# Substitutions in a nanobody against a DUF2249 protein

The target is a DUF2249 domain-containing protein from Bacillales.

Target sequence: MTNYAATVIVTEYPPHLKHKAIFETFKKLQPSEAMLIVNDHDPIPLRYQLDSMYENKFDWEYIEQGPDVFQIKIEKI

Starting nanobody, numbered sequentially: QVQLVESGGGLVQPGGSLRLSCAASGRSFDDYGIYGMAWFRQAPGQGLEAVATILIYDGSTYYADSVKGRFTISRDNSKNTLYLQMNSLRAEDTAVYYCAAFSDGPIDRMYWGQGTLVTVSS

Structure prediction before any mutation:
């Protein structure tokens, strides 16, 4: 059973706080813990930034791939 | 639209230094919802590799293992120019270096510059 340590509903944040909320949440995860991102579009730039910041330290899994809702599980490795 | 223009590339000997610059169009990055900026590179015959990243909201920086301790990403207080200071250059650093910006406006976008060539050779 996948329990998420946190869920970030990105659409509830003002634009300038969205990515702070995501990155601060990820920093607090323990190894093996996961967070859920809920967004209204595919956050492709976020994936590129996580790849550059946390190379081989996270896993990215689409739980739902649109068209109106994207849910992504991000697990800290 | 955000336009990014890189400069500072060139030919340098191993052990040398270069400073790359990336100038944005005249509008503030905040106007385009930019939350992060990065340098990527592509060596001949290779895929695109992330080099360094800076987060806009707190200025924190992250580096690929291959460049840690040698490269420094920064931007000036005006927020219109991104820099990459490259020290102790090695032949394997030879690549086209691209500036990128990450946006989360109404449509998430990545903005890319045209690239600047860095050649490290004796």
């Amino acid at each position: 059973m996948t329990n998420y340590a946190a869920t970030v509903i990105v659409t509830e944040y003002p634009p300038h706080l969205k990515h702070k909320a995501i990155f601060e949440t990820f920093k607090k995860l323990q190894p093996s813990e996961a967070m859920l991102i809920v967004n209204d579009h595919d956050p492709i730039p976020l994936r590129y930034q996580l790849d550059s910041m946390y190379e081989n330290k996270f896993d990215w899994e689409y739980i739902e791939q649109g068209p109106d809702v994207f849910q992504i599980k991000i697990e800290k490795i | 639209q955000v336009q990014l223009v890189e400069s500072g590339g060139g030919l340098v000997q191993p052990g040398g230094s270069l400073r790359l610059s990336c100038a944005a169009s005249g509008r503030s990055f905040d106007d385009y919802g930019i939350y992060g900026m990065a340098w990527f590179r592509q060596a001949p015959g290779q895929g695109l590799e992330a080099v360094a990243t800076i987060l806009i909201y707190d200025g924190s920086t992250y580096y690929a293992d291959s460049v840690k301790g040698r490269f420094t990403i920064s931007r000036d207080n005006s927020k219109n120019t991104l820099y990459l200071q490259m020290n102790s250059l090695r032949a394997e650093d030879t690549a086209v270096y691209y500036c990128a910006a990450f946006s989360d406006g109404p449509i998430d976008r990545m903005y890319w510059g045209q690239g600047t060539l860095v050649t490290v050779s004796s």

All structures and binding outcomes here are computed predictions, not measurements.

## Step 1: Y35L+D104H+D108T

Q: Is Y35L+D104H+D108T predicted to bind better than the starting nanobody, worse, or the same?

A: Worse. The binder loses an aromatic ring in CDR1 and two negative charges in CDR3. Neither version docks reliably, so contacts offer no explanation. The start remains the parent sequence, which is replaced only when a variant improves on it.

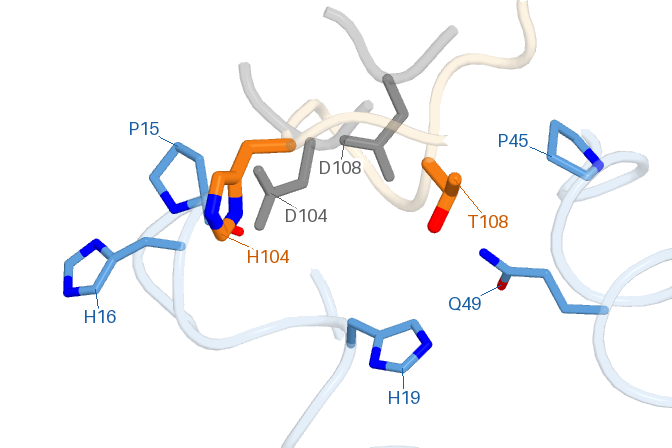
D108T and D104H near target H19, P45 and Q49, with the old binder overlaid on the new pose (old side chains gray, new orange, target residues blue). The close-ups each come from a single predicted structure, whose polar contacts are dashed; the description keeps to bonds found in a majority of the models.

## Step 2: D104E

Q: Is D104E likely to improve, impair or maintain binding?

A: It likely maintains it. This CDR3 substitution keeps the negative charge and lengthens the side chain by one carbon. The binder's placement stays uncertain, and D104 is retained.

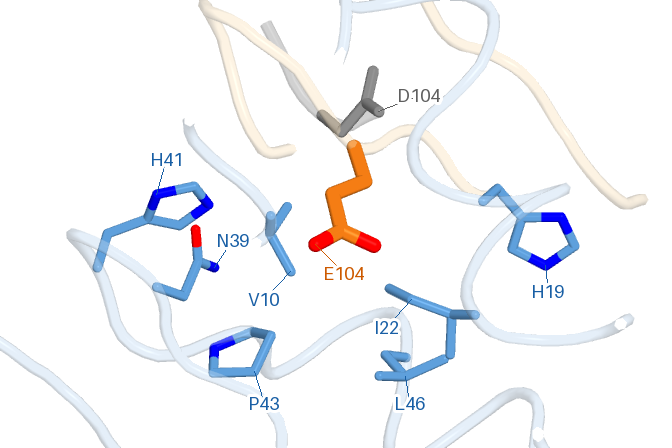
D104E with target H19, N39 and H41.

## Step 3: Y35W+L55F+Y57A

Q: Does Y35W+L55F+Y57A make a stronger or a weaker predicted binder?

A: A weaker one. Side chains grow at CDR1 position 35 and CDR2 position 55, while 57 loses its ring. Their effects cannot be separated.

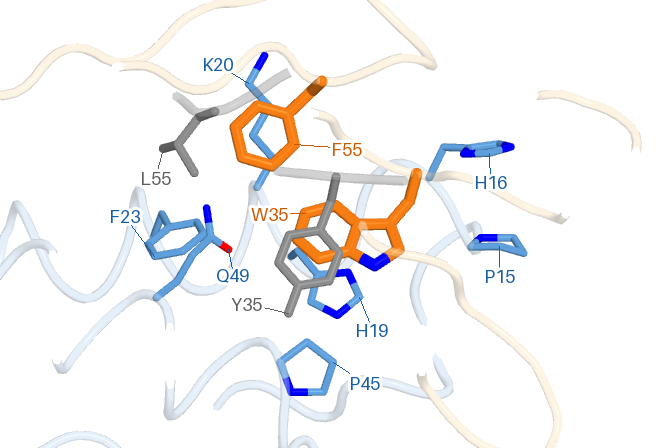
Y35W and L55F with target H19, F23 and Q49.

## Step 4: D31E+D104S+D108P

Q: Is modelled binding better, worse or the same with D31E+D104S+D108P?

A: Worse. A CDR1 acid lengthens, and CDR3 again loses both aspartates, this time gaining a rigid proline. Those charges may matter, though no dependable structure supports the idea.

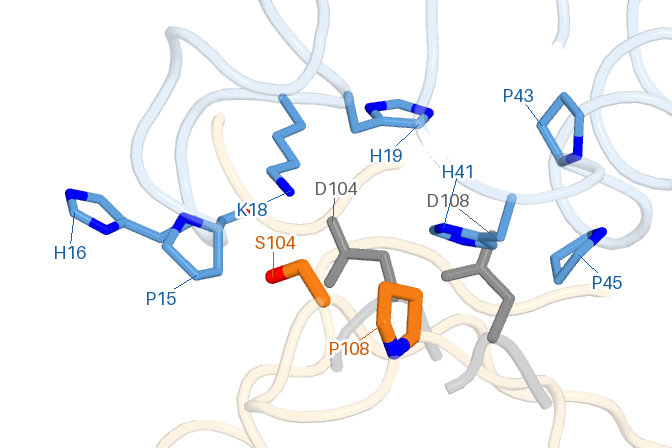
D108P and D104S with target K18, H19 and H41.

## Step 5: L55I+F102H+M110F

Q: Should we expect L55I+F102H+M110F to improve, impair or maintain binding?

A: It likely impairs it. Branching moves nearer the backbone at binder position 55, while CDR3 gets a more polar ring at 102 and a bulky aromatic at 110. The cause is unresolved.

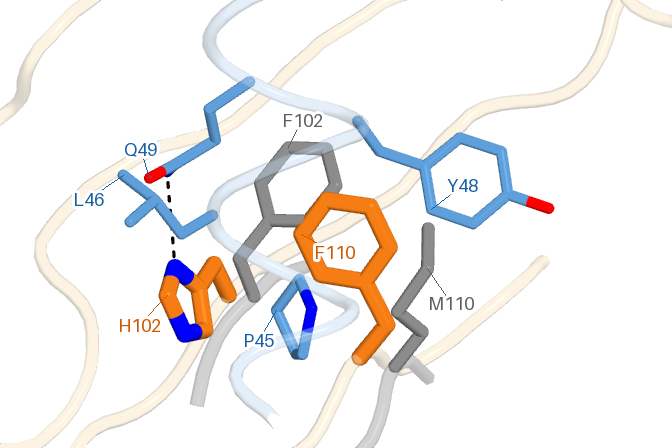
F102H and M110F with target P45, Y48 and Q49.

## Step 6: D58R+D104N

Q: Which describes D58R+D104N in the prediction, a stronger binder or a weaker one?

A: A weaker one. Reversing a CDR2 charge and neutralizing one in CDR3 makes the binder more positive, but where those residues land is unclear.

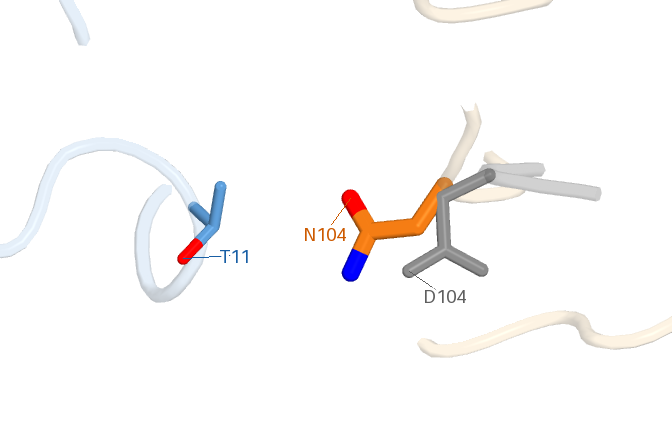
D104N near target T11, with the old binder overlaid on the new pose.

## Step 7: G36R+T53I

Q: Is G36R+T53I computed to bind better than the parent sequence, worse, or the same?

A: Worse. A flexible CDR1 glycine becomes large and charged, and CDR2 loses a hydroxyl. The docking is too uncertain to say which matters.

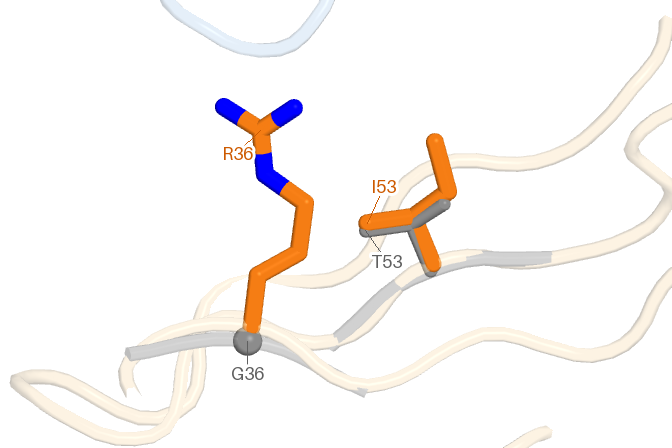
T53I and G36R, with the old binder overlaid on the new pose and no target residue near enough to draw.

## Step 8: L55F

Q: Is L55F alone likely to improve, impair or maintain binding?

A: It likely impairs it. This isolates one substitution from step 3. Both side chains are hydrophobic, so size or shape may favor leucine at this CDR2 position.

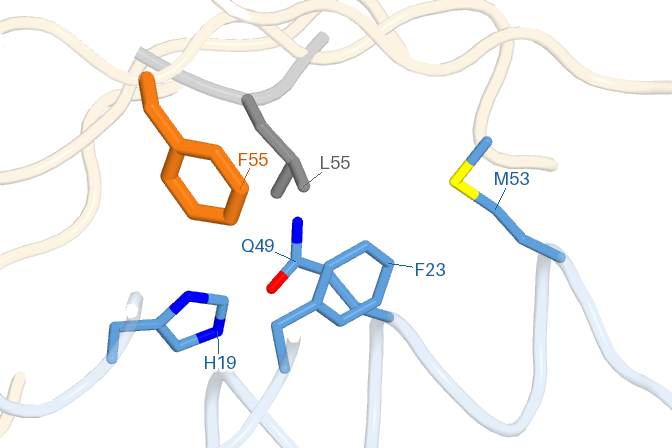
L55F with target H19, F23, Q49 and M53.

## Step 9: Y35N+R109S+M110V

Q: Is Y35N+R109S+M110V a stronger or a weaker predicted binder?

A: Neither; it is about equivalent. Three binder side chains shrink and CDR3 sheds a positive charge, without producing a settled complex. The parent sequence stays.

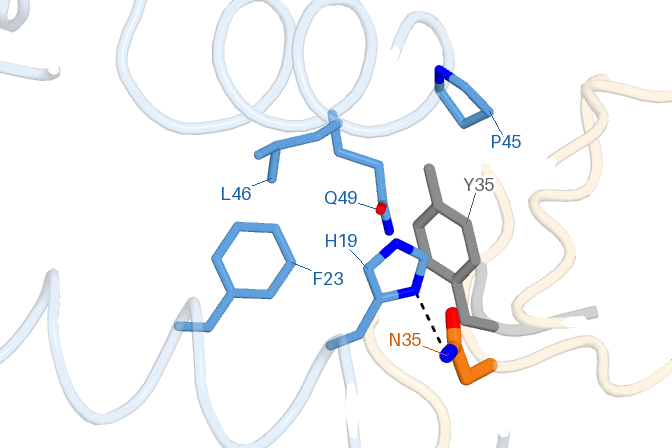
Y35N with target H19, F23 and Q49.

## Step 10: M110L

Q: Is predicted binding better, worse or the same with M110L?

A: About the same. Leucine keeps this CDR3 position hydrophobic and similar in size. Placement remains doubtful, and the substitution is not adopted here.

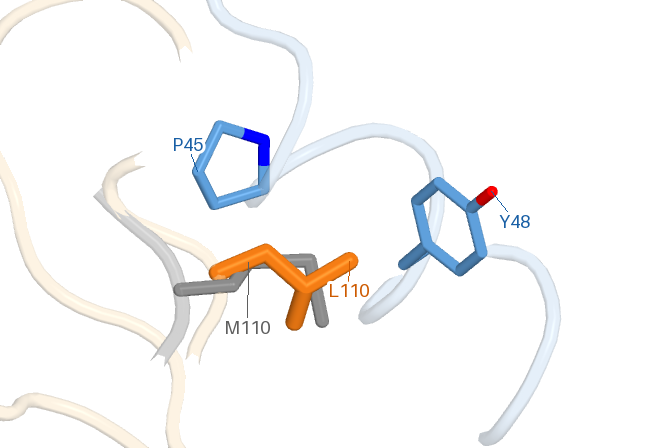
M110L with target P45 and Y48.

## Step 11: I107R

Q: Should we expect I107R to improve, impair or maintain binding?

A: It likely improves it. The binder now takes a credible position on the target, yet its R107 has no consistent partner there, so direct contacts do not explain the gain. A charged residue may suit an exposed part of CDR3 better than isoleucine does. I107R enters the parent sequence.

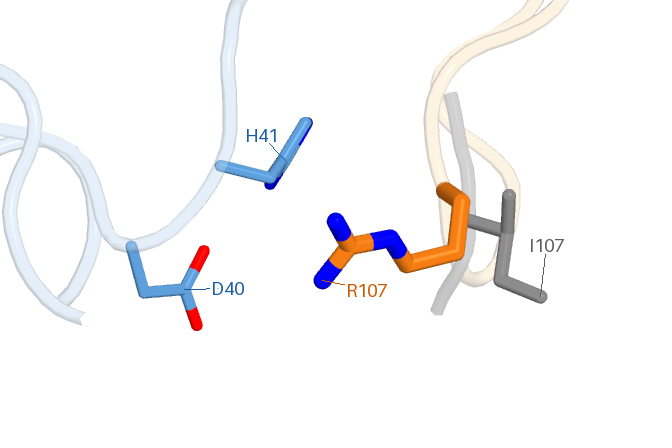
I107R with target D40 and H41.

## Step 12: D31E+R107I

Q: Does D31E+R107I give a stronger or a weaker modelled binder?

A: A weaker one. Neither original residue holds a lasting target contact, but the docking becomes unreliable again. Undoing step 11 is the plausible cause, although D31E is not tested alone. The parent sequence keeps R107.

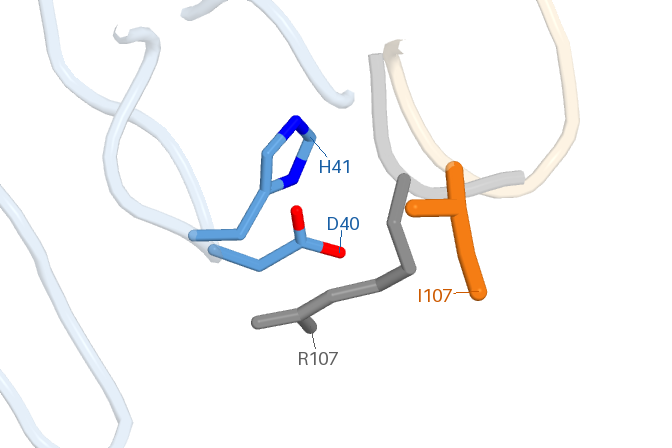
R107I with target D40 and H41.

## Step 13: G36S+Y57W

Q: Is G36S+Y57W predicted to bind better than the parent sequence, worse, or the same?

A: Better. In CDR1, G36 only grazes target Q49, whereas serine hydrogen-bonds to it. In CDR2, Y57 lies against target K20, F23 and E24, while tryptophan here meets only K20.

Elsewhere, binder Y35 gains hydrogen bonds to target H19 and Q49, and the binder's G105 backbone gains one to target K18. Binder F102 loses its packing with target P45, as does binder D104 with target K18 and H19. The new polar network may outweigh the lost packing, but neither substitution can take sole credit. Both carry forward.

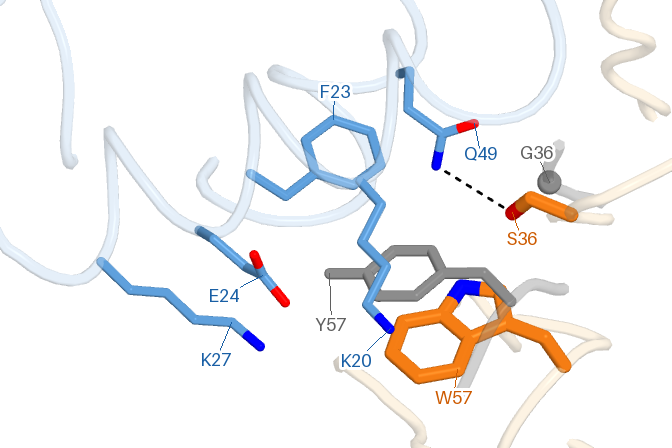
Y57W and G36S with target K20, F23, E24 and Q49.

## Step 14: Y35A

Q: Is Y35A likely to improve, impair or maintain binding?

A: It likely impairs it. The CDR1 tyrosine hydrogen-bonds to target H19 and Q49 and rests against H19 and F23. Alanine keeps only the H19 packing.

CDR3 is affected too: D108 loses its salt bridge to target K18 and hydrogen bond to H19, and binder R107 leaves target H41. New contacts from binder D104 to target H19 and binder P106 to target P15 apparently fail to compensate. Y35 stays.

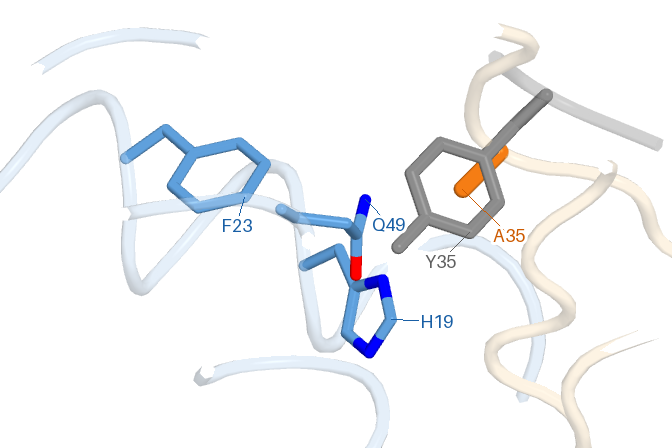
Y35A with target H19, F23 and Q49.

## Step 15: Y35H+D104Y+G105R

Q: Is Y35H+D104Y+G105R a stronger or a weaker predicted binder?

A: Neither; it is about equivalent. Binder H35 still touches target H19 but lacks tyrosine's hydrogen bonds and F23 contact. In CDR3, Y104 meets target P15 and H16 as aspartate does, and R105 loses the backbone bond to target K18.

Binder F102 gains packing with target P45 as D108 loses it, and binder D108 bonds to target H41 as R107 leaves it. Gains may offset losses, so the Y35 bonds need not be essential in every setting. The parent sequence is unchanged.

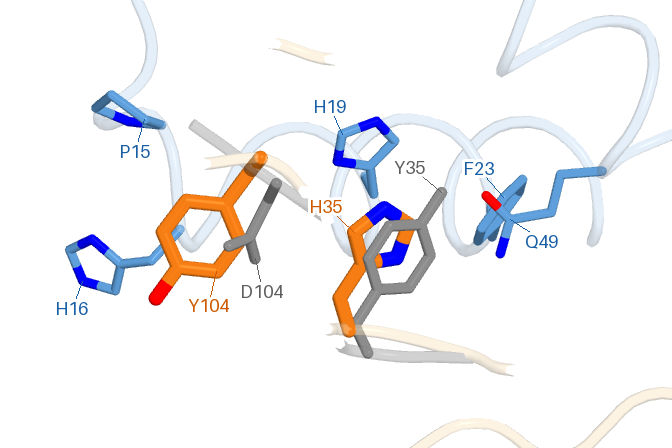
Y35H and D104Y with target P15, H16, H19 and Q49.

## Step 16: M110L

Q: On the current parent sequence, is modelled binding better, worse or the same with M110L?

A: Better. Both side chains sit against target P45 and Y48, so no new partner explains it. The less flexible leucine may fit those rings more snugly. It is neutral in step 10, perhaps because such a fit helps only once the binder is well seated. L110 is kept.

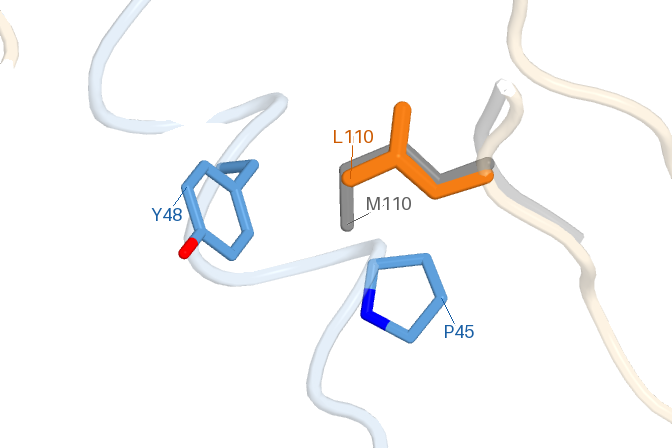
M110L beside target P45 and Y48.

## Step 17: A38Y+D104V

Q: Should we expect A38Y+D104V to improve, impair or maintain binding?

A: It likely impairs it severely. In the parent sequence, CDR1 A38 just brushes target S52 and CDR3 D104 rests on target P15. The variant has no reliable placement. Tyrosine may crowd the interface, or valine may suit position 104 poorly. Both are discarded.

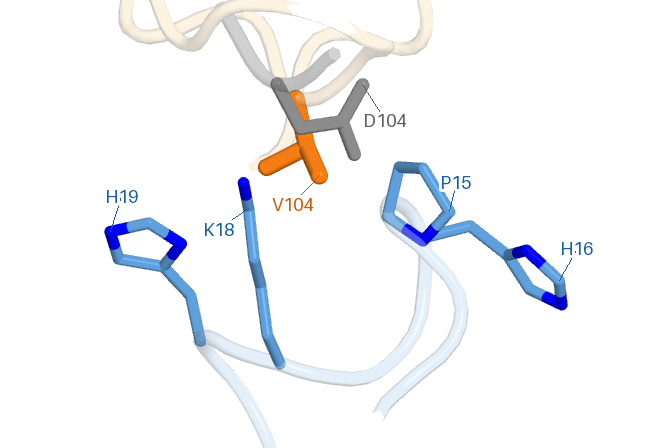
D104V with target P15, H16, K18 and H19.

## Step 18: F102L+D104N+L110K

Q: Does F102L+D104N+L110K make a stronger or a weaker predicted binder?

A: A far weaker one. In the parent CDR3, F102 covers target Y48 and Q49, D104 meets target P15, and L110 covers target P45 and Y48. The variant no longer docks convincingly and is dropped. Removing a ring and placing a charge on this largely nonpolar patch could explain that, though D104N may contribute.

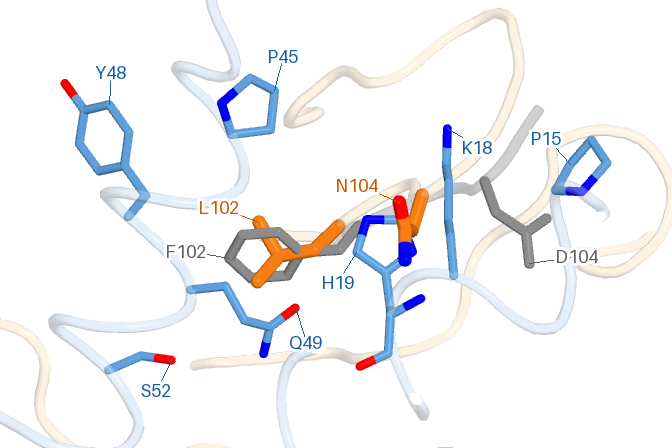
D104N and F102L near target P15, Y48 and Q49, with the variant overlaid on the earlier pose.

## Step 19: I56F+D104E+R109K

Q: Is I56F+D104E+R109K computed to bind better than the parent sequence, worse, or the same?

A: Better. Where binder D104 touches only target P15, glutamate also reaches H16 and hydrogen-bonds to H19. CDR2 position 56 has no stable partner before or after, and CDR3 position 109 still only skims target P45. Binder framework A50 gains packing and a backbone hydrogen bond with target E55.

Glutamate's reach is a plausible explanation, but D104E alone is neutral in the poorly seated binder of step 2 and is not isolated here. All three substitutions are kept.

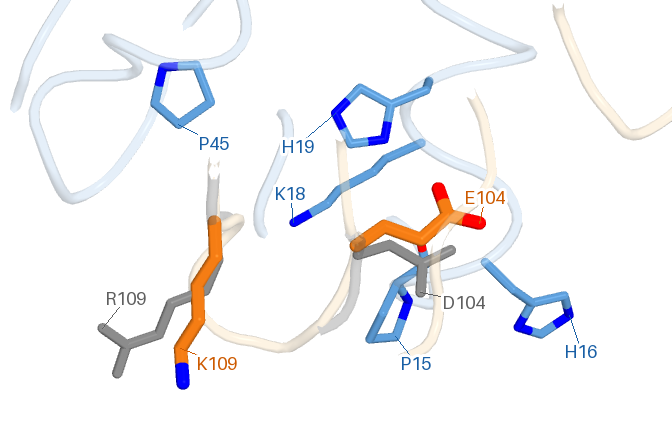
D104E and R109K with target P15, H16, H19 and P45.

## G36S+I56F+Y57W+D104E+I107R+R109K+M110L

Together these give the best design, predicted to bind far better than the start, with moderate confidence in its interface.

Final sequence: QVQLVESGGGLVQPGGSLRLSCAASGRSFDDYGIYSMAWFRQAPGQGLEAVATILFWDGSTYYADSVKGRFTISRDNSKNTLYLQMNSLRAEDTAVYYCAAFSEGPRDKLYWGQGTLVTVSS

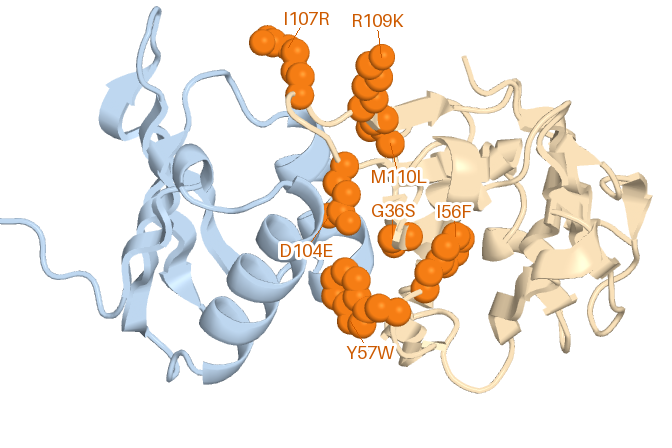
The final complex, with the target pale blue, the binder pale orange and side chains that differ from the start as orange spheres.

## What this target wants from a binder

Around target K18, H19 and Q49, the predictions favor polar partners. Binder D108 forms a salt bridge with K18, binder Y35, E104 and D108 hydrogen-bond to H19, and binder Y35 and S36 bond to Q49. The binder's G105 backbone also engages K18. Arginine is preferred to isoleucine at binder position 107, which ends up against target H41.

Elsewhere they favor nonpolar and aromatic side chains. Binder F102 and L110, with framework F40 and W112, gather around target Y48. Binder L55 and W57 cover target F23, and binder Y62 meets target M53 and Y54. Nearby, binder T53 hydrogen-bonds to target S52.

The predictions disfavor alanine at binder position 35 and, in the starting sequence, phenylalanine at 55. Combined substitutions suggest, less firmly, avoiding bulk at 36 and 38, loss of the acid at 108, replacement of F102, and charge at 110.